The site on FlgN, a protein from Clostridia, posed a problem of mixed chemistry: its helices and adjoining loops presented leucine, isoleucine and methionine among charged and amide side chains. An 80-residue minibinder had to cover the nonpolar patches while accommodating their polar neighbors. All structures and outcomes described here were computed, and none was tested experimentally.

Target sequence: MEEIIRFLTEYTEALEAMEQKQVEKLGLLMTRELDKVEQTIMIQQAMDKKLESLEQKRQELFAAHGLDGKTLKEIAESMDGVRQKELLELYRRIDGAIGNIQYYNKKAEMIAKSELERMGIDSRMMGNPTGIYGRPSIQKGSKLEKKA

Starting binder: MKRLDKARERLEEIFKLYRSGRYSEKVASALNFAFDIVDRIIERYEEESSSSSSSDIEFAAHLAIFILKQIILDYRLEPR

The binder initially made most of its contacts through helix 3. Each step applied one or more replacements to the incumbent, the best design so far, and only improvements were carried forward.

The first step, F66K, replaced a helix 3 ring that lay against target Lys25, Leu29, Thr40, Ala108 and Ala112. It was predicted to be severely damaging. No reliable binding pose emerged, probably because a charge had entered a largely nonpolar pocket.

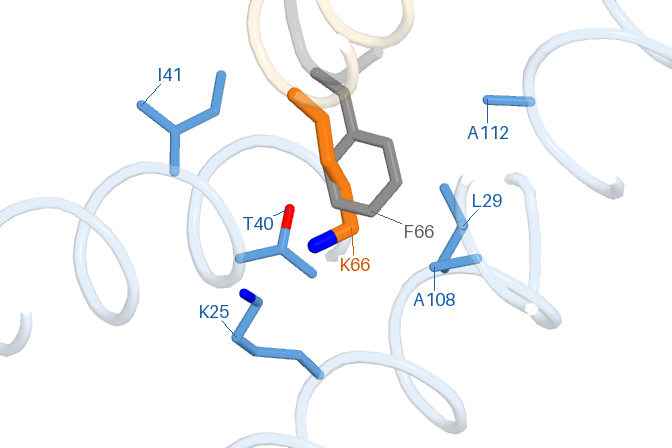
F66K near target Lys25, Leu29, Thr40 and Ala108, with the old side chain gray, the new one orange and target residues blue. Throughout, dashed lines are the polar contacts of just the one model drawn; the description keeps to bonds found in a majority of the models.

In E12D/A64L/L77V, Glu12 had no persistent contact, Ala64 grazed target Leu116 and Met126, and Leu77 met target Leu51, Ile98, Ile101 and Gln102. The set was predicted to be tolerated, without gain. Leu64 packed against both neighbors and Val77 kept the leucine's partners, suggesting some latitude in aliphatic size.

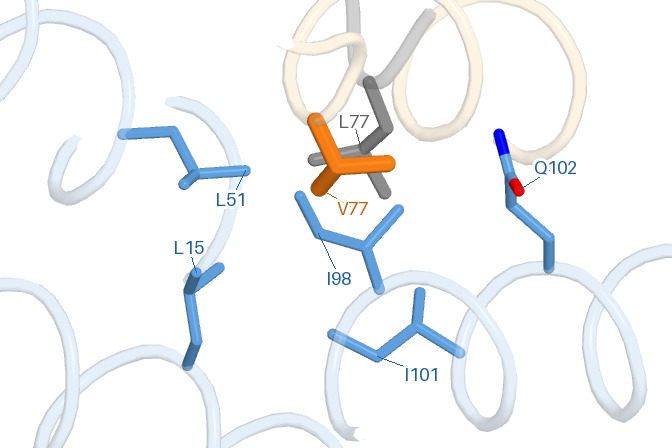
L77V beside target Leu51, Ile98, Ile101 and Gln102.

A30L enlarged a helix 2 residue that just reached target Met126 and Gly127. The modelled interaction got weaker. The binder could not be placed reliably; a bulky hydrophobe may have suited this loop poorly.

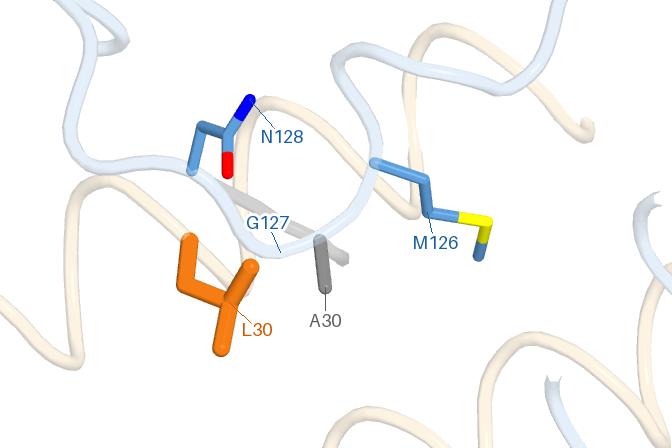
A30L, laid onto the earlier pose, near target Met126, Gly127 and Asn128.

A64F/F66E altered both the alanine near target Leu116 and the ring between target Leu29 and Ala108. It came out far behind in the prediction, with no dependable pose. Charge at position 66 was again suspect, although Phe64 might also have crowded the interface.

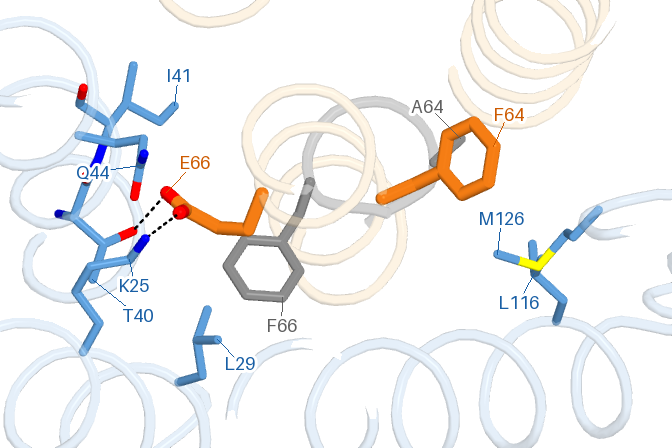
A64F/F66E with target Lys25, Leu29, Thr40, Leu116 and Met126.

F33Y/F59Y added hydroxyls to Phe33, which touched target Met126, and Phe59, which rested on target Arg32, Glu33, Leu34, Val37 and Met119. The pair was predicted to be advantageous and was retained. In a shifted pose, Tyr33 also reached target Met125, while Tyr59 kept its packing and hydrogen-bonded to target Glu115. Either could have contributed.

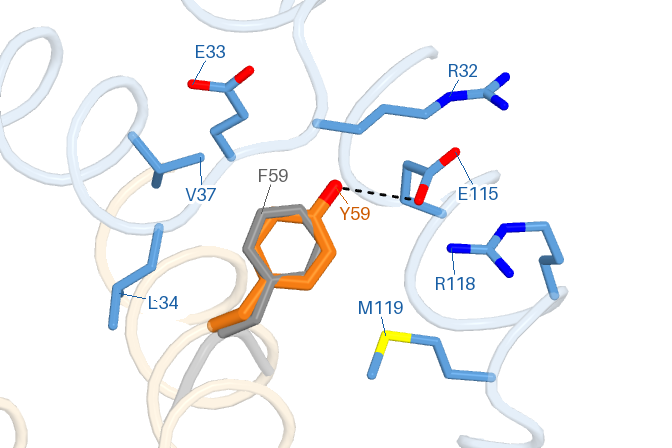
F59Y among target Arg32, Leu34, Val37, Glu115 and Met119.

Y59Q next exchanged that ring, with its packing and its bond to target Glu115, for an amide. The modelled interaction became much weaker, and no credible pose remained. Hydrogen-bonding capacity apparently could not substitute for a broad aromatic face.

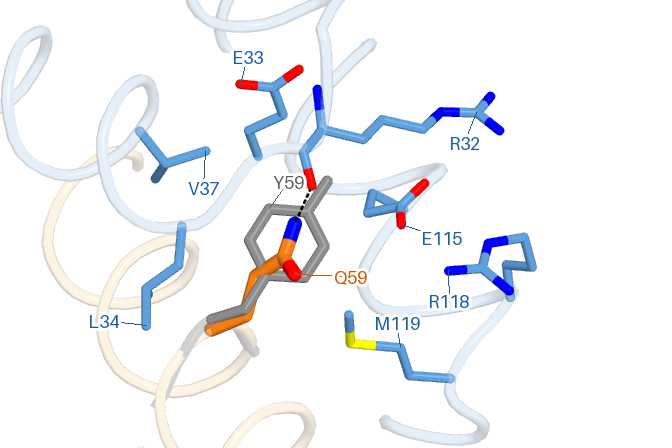
Y59Q beside target Leu34, Val37, Glu115 and Met119.

R10L/Y59D/L77F changed Tyr59 again, together with Arg10, salt-bridged to target Glu38, and Leu77, near target Ile98 and Ile101. The combination was expected to hurt. The pose moved, Leu10 lost contact, and Asp59 retained only target Leu34. These losses presumably outweighed the added reach of Phe77 to target Leu15 and Met47.

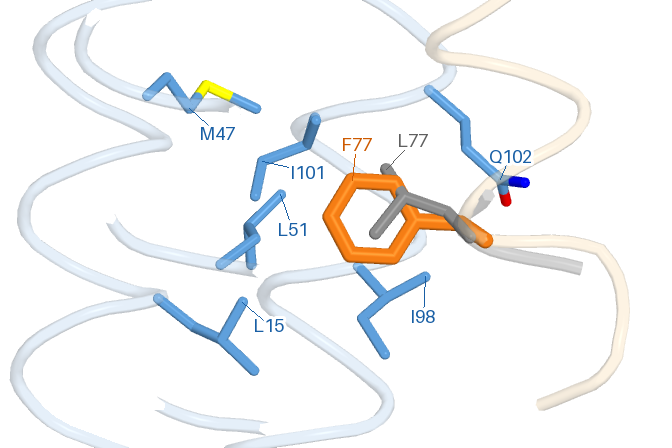
L77F among target Leu15, Met47, Leu51, Ile98 and Ile101.

In D36H/L73S/R80Y, Asp36 had no steady partner, Leu73 lay on target Gln44 and Asn105, and Arg80 brushed target Glu55. The prediction was essentially unchanged. With the binder repositioned, Ser73 hydrogen-bonded to target Asn105 and Tyr80 to target Glu55 and Arg58, perhaps offsetting the loss of a salt bridge from Lys69 to target Asp48.

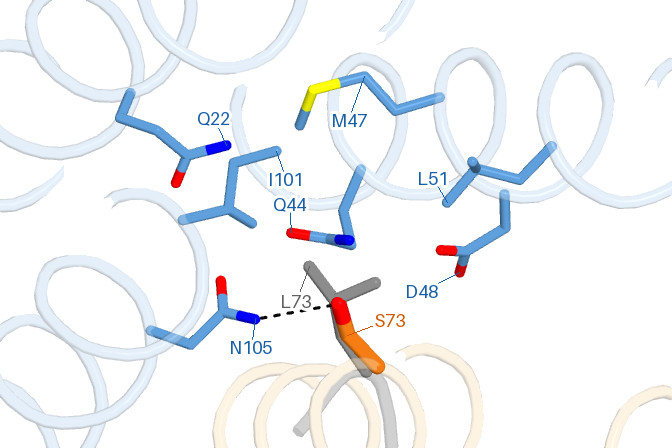
L73S near target Gln44, Met47 and Asn105.

K69Q neutralized that helix 3 lysine, which packed against target Ile41 and Gln44 besides pairing with Asp48. The variant came out ahead in the prediction and became the incumbent. Gln69 kept the packing and hydrogen-bonded to the backbone of target Ile41. A neutral amide may have been cheaper to bury than a charge.

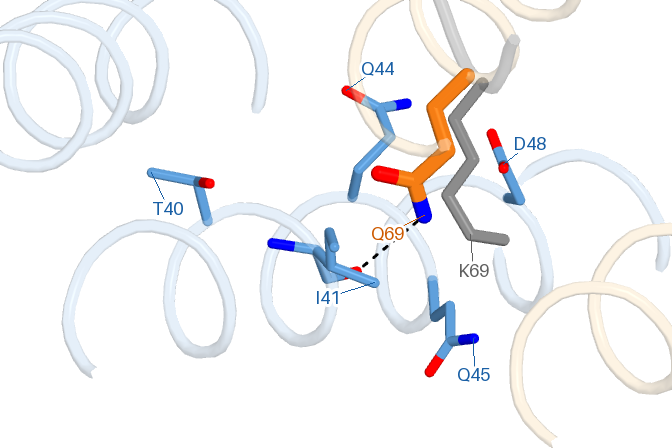
K69Q beside target Ile41, Gln44 and Asp48.

R19D/F66M/L77K involved the noncontacting Arg19, Phe66 in its pocket, and Leu77 on target Ile98 and Ile101. It was predicted to be damaging. The pose shifted, Met66 touched only target Leu29, Ile41 and Ala108, and Lys77 disengaged. Diminished nonpolar packing was a plausible cause.

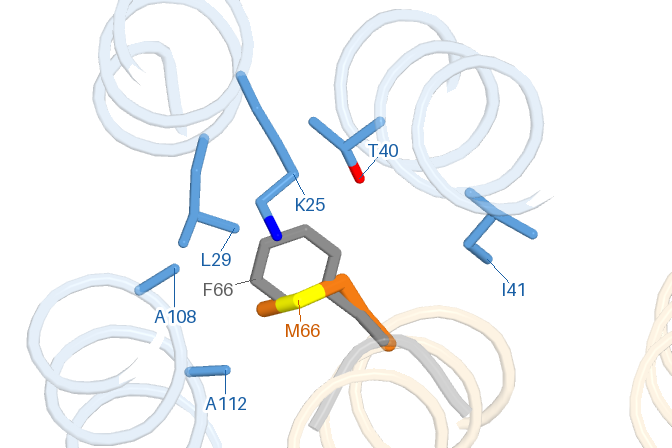
F66M with target Leu29, Thr40, Ile41 and Ala108.

A30E/I41K/D56H addressed the target's loop and its approach: Ala30 skimmed target Gly127, binder Ile41 touched target Ile121, and Asp56 grazed target Met119. The modelled interaction got much stronger, and all three were kept. Glu30 packed on target Met126, His56 on Met119, and Lys41 on Met125 while hydrogen-bonding to the backbone of target Asp122. Long polar side chains may have suited this exposed region, though none was tested alone.

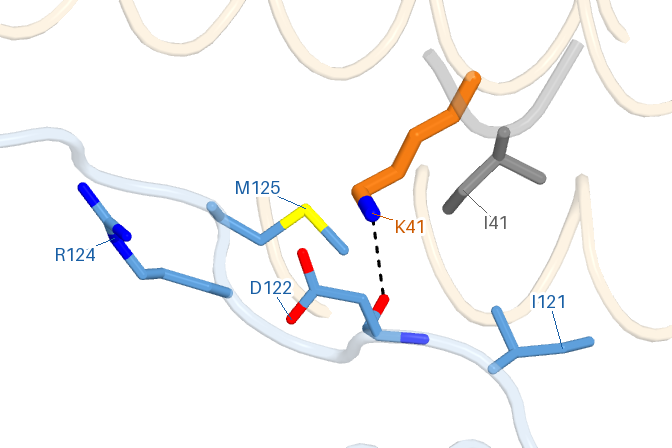
I41K beside target Ile121, Asp122 and Met125.

K6L/K41R/F66L replaced the new Lys41, the pocket-filling Phe66, and Lys6, which was salt-bridged to target Glu38. The variant finished about level in the prediction and was set aside. Leu6 gave up the bridge, Arg41 preserved the backbone bond, and Leu66 packed on target Leu29, Thr40 and Ile41. Position 66 thus seemed to need hydrophobicity more than aromaticity.

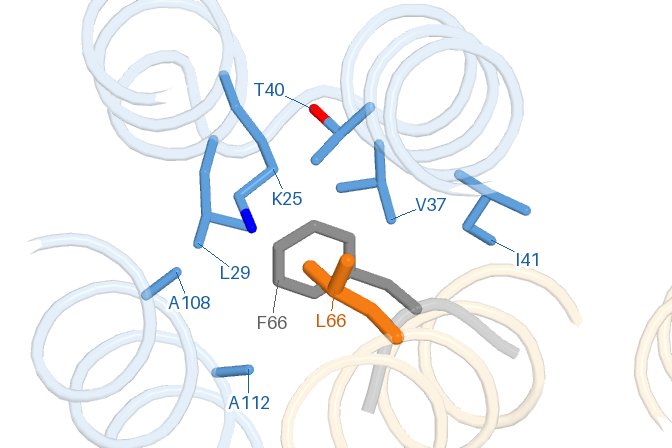
F66L among target Leu29, Thr40, Ile41 and Ala108.

In Y45F/I65K, Tyr45 had lain on target Ile121 and Ile65 on target Ile41. The pair was expected to hurt badly and yielded no trustworthy pose. Placing a charge against the target's isoleucine seemed the likelier cause, although the missing hydroxyl could not be excluded.

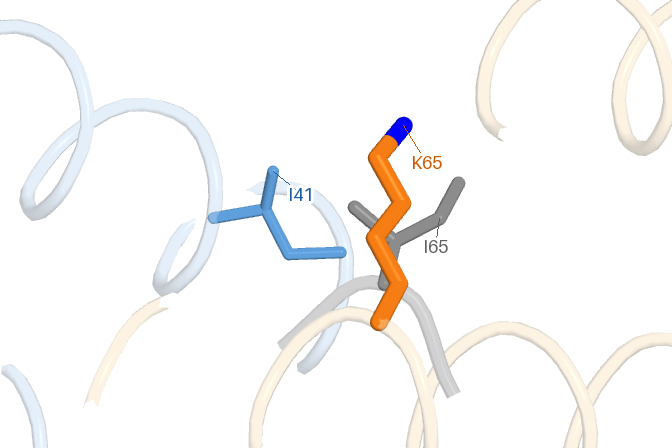
I65K next to target Ile41.

Q69N/L77Y shortened the amide bonded to the target Ile41 backbone and enlarged the leucine on target Ile101 and Gln102. It fell far behind in the prediction. Asn69 touched only target Gln44, apparently too short for the bond. Tyr77 added target Leu51, but Gln70 lost its backbone bond to target Asn105, possibly because the ring disturbed the helix's seating.

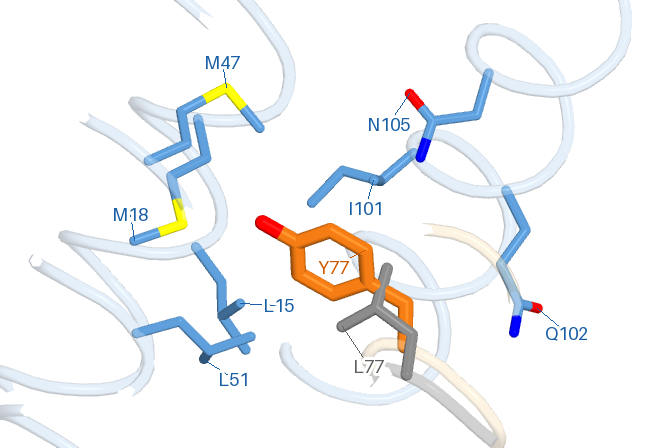
L77Y near target Leu51, Ile101, Gln102 and Asn105.

S20N/K26V/A64I concerned marginal contacts: Ser20 with target Glu52, Lys26 with target Tyr133, and Ala64 with target Leu116 and Met125. These replacements were predicted to be tolerated but neutral. Ile64 packed on target Leu116, Ser123 and Met125, yet, as with leucine earlier, extra contact there brought no evident benefit.

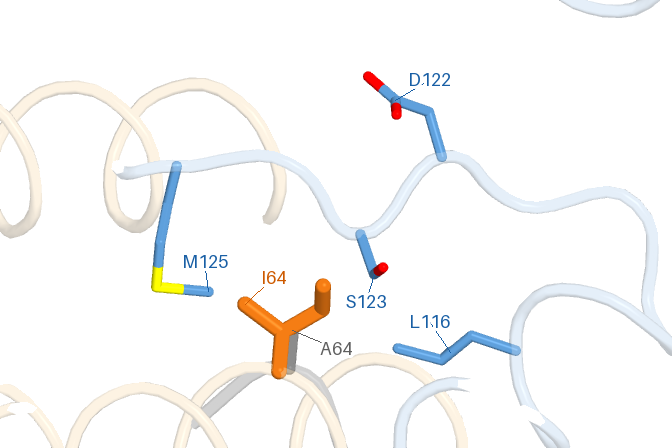
A64I beside target Leu116, Ser123 and Met125.

R10H/E30F/R76A replaced Arg10 on target Ile41, Glu30 on target Met126, and Arg76, which bridged target Asp48 and Glu52. The modelled interaction weakened. His10 hydrogen-bonded to target Glu38 and Gln45, and Phe30 moved to target Pro129, but Ala76 touched nothing consistently. The lost salt bridges offered one explanation, and a bulky hydrophobe at position 30 another.

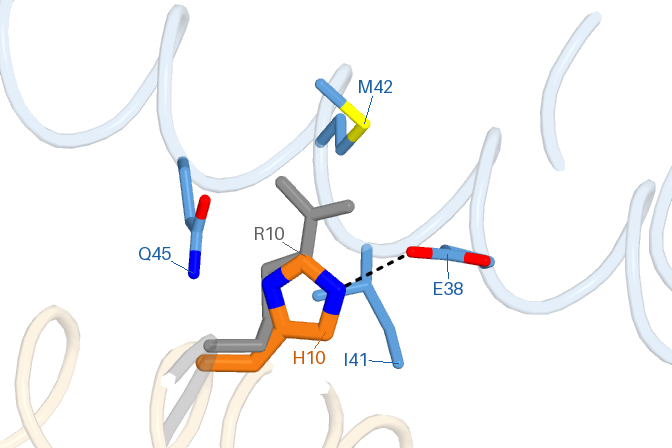
R10H near target Glu38, Ile41 and Gln45.

R10M/S20N/A60E altered the arginine on target Ile41, the serine near target Glu52, and Ala60, which lightly touched target Leu116, Met119 and Ile121. It was predicted to be highly damaging. Met10 kept its contact in a shifted pose, while Glu60 pressed against those hydrophobic residues. Since S20N had been tolerated earlier, suspicion fell on a buried carboxylate or the loss of Arg10.

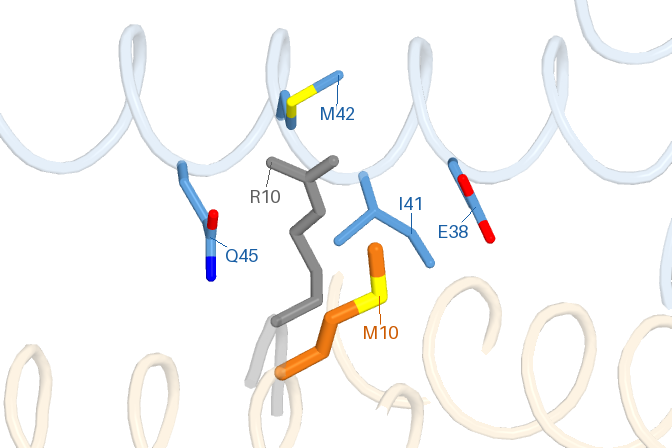
R10M with target Glu38, Ile41 and Gln45.

R10L/L17K/E30A changed Arg10 on target Ile41, Leu17 on target Asp48 and Lys49, and Glu30 on target Met126. The design came out far behind in the prediction. Lys17 gained a salt bridge to target Glu52, but the pose moved, Leu10 met target Gln45 instead, and Ala30 barely reached the loop. Undoing part of the earlier gain may have contributed.

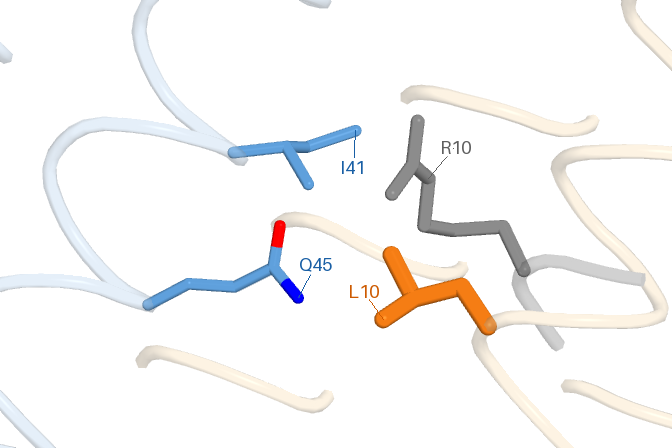
R10L near target Ile41 and Gln45, with the old binder laid onto the new pose.

R3K/H56Q/Q70A replaced the noncontacting Arg3, His56 on target Met119, and Gln70, which hydrogen-bonded to target Lys25 and Asn105. The set was predicted to be advantageous and was adopted. Ala70 kept the backbone bond to target Asn105 and contact with Glu109 but lost Lys25, while Gln56 only grazed target Met119. The contacts did not readily explain the gain.

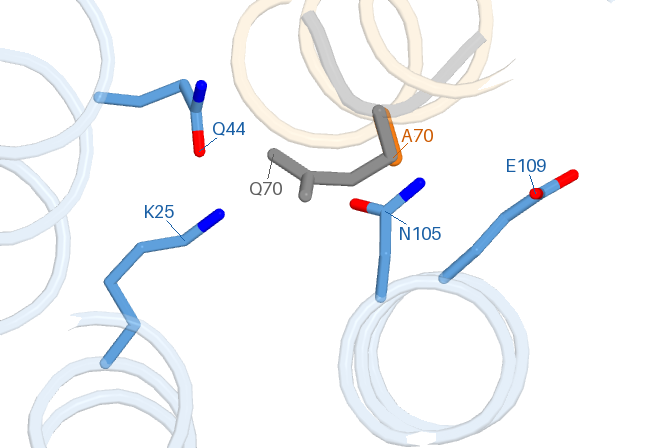
Q70A among target Lys25, Asn105 and Glu109.

This last incumbent was the best design, far ahead of the start in the prediction and with a confidently modelled interface. It carried R3K/A30E/F33Y/I41K/D56Q/F59Y/K69Q/Q70A.

Final binder: MKKLDKARERLEEIFKLYRSGRYSEKVASELNYAFDIVDRKIERYEEESSSSSSSQIEYAAHLAIFILQAIILDYRLEPR

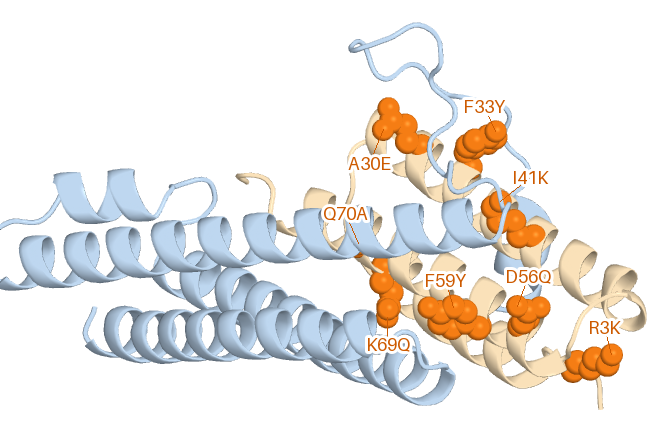
The final complex, with the target pale blue, the binder pale orange and side chains differing from the start as orange spheres.

Overall, the predictions favored a nonpolar face on binder helix 3, edged with polar groups. They favored an aromatic at position 59, with tyrosine able to reach target Glu115; phenylalanine or leucine at 66, against target Leu29 and Thr40; isoleucine at 65, on target Ile41; and a modest aliphatic residue at 77, beside target Ile101. Glutamine at 69 reached the target backbone, and alanine sufficed at 70. Designs that fared best also had Glu30 and a long basic residue at 41 along the target's loop, with Arg10 and Arg76 facing its acidic residues, although these were never varied favorably in isolation.

The clearest things to avoid, in the predictions, were lysine at 66, loss of the ring at 59 and a bulky hydrophobe at 30. Combined replacements also argued against charges at 60, 65 and 77, glutamate at 66, aromatics at 77 and a shorter amide at 69.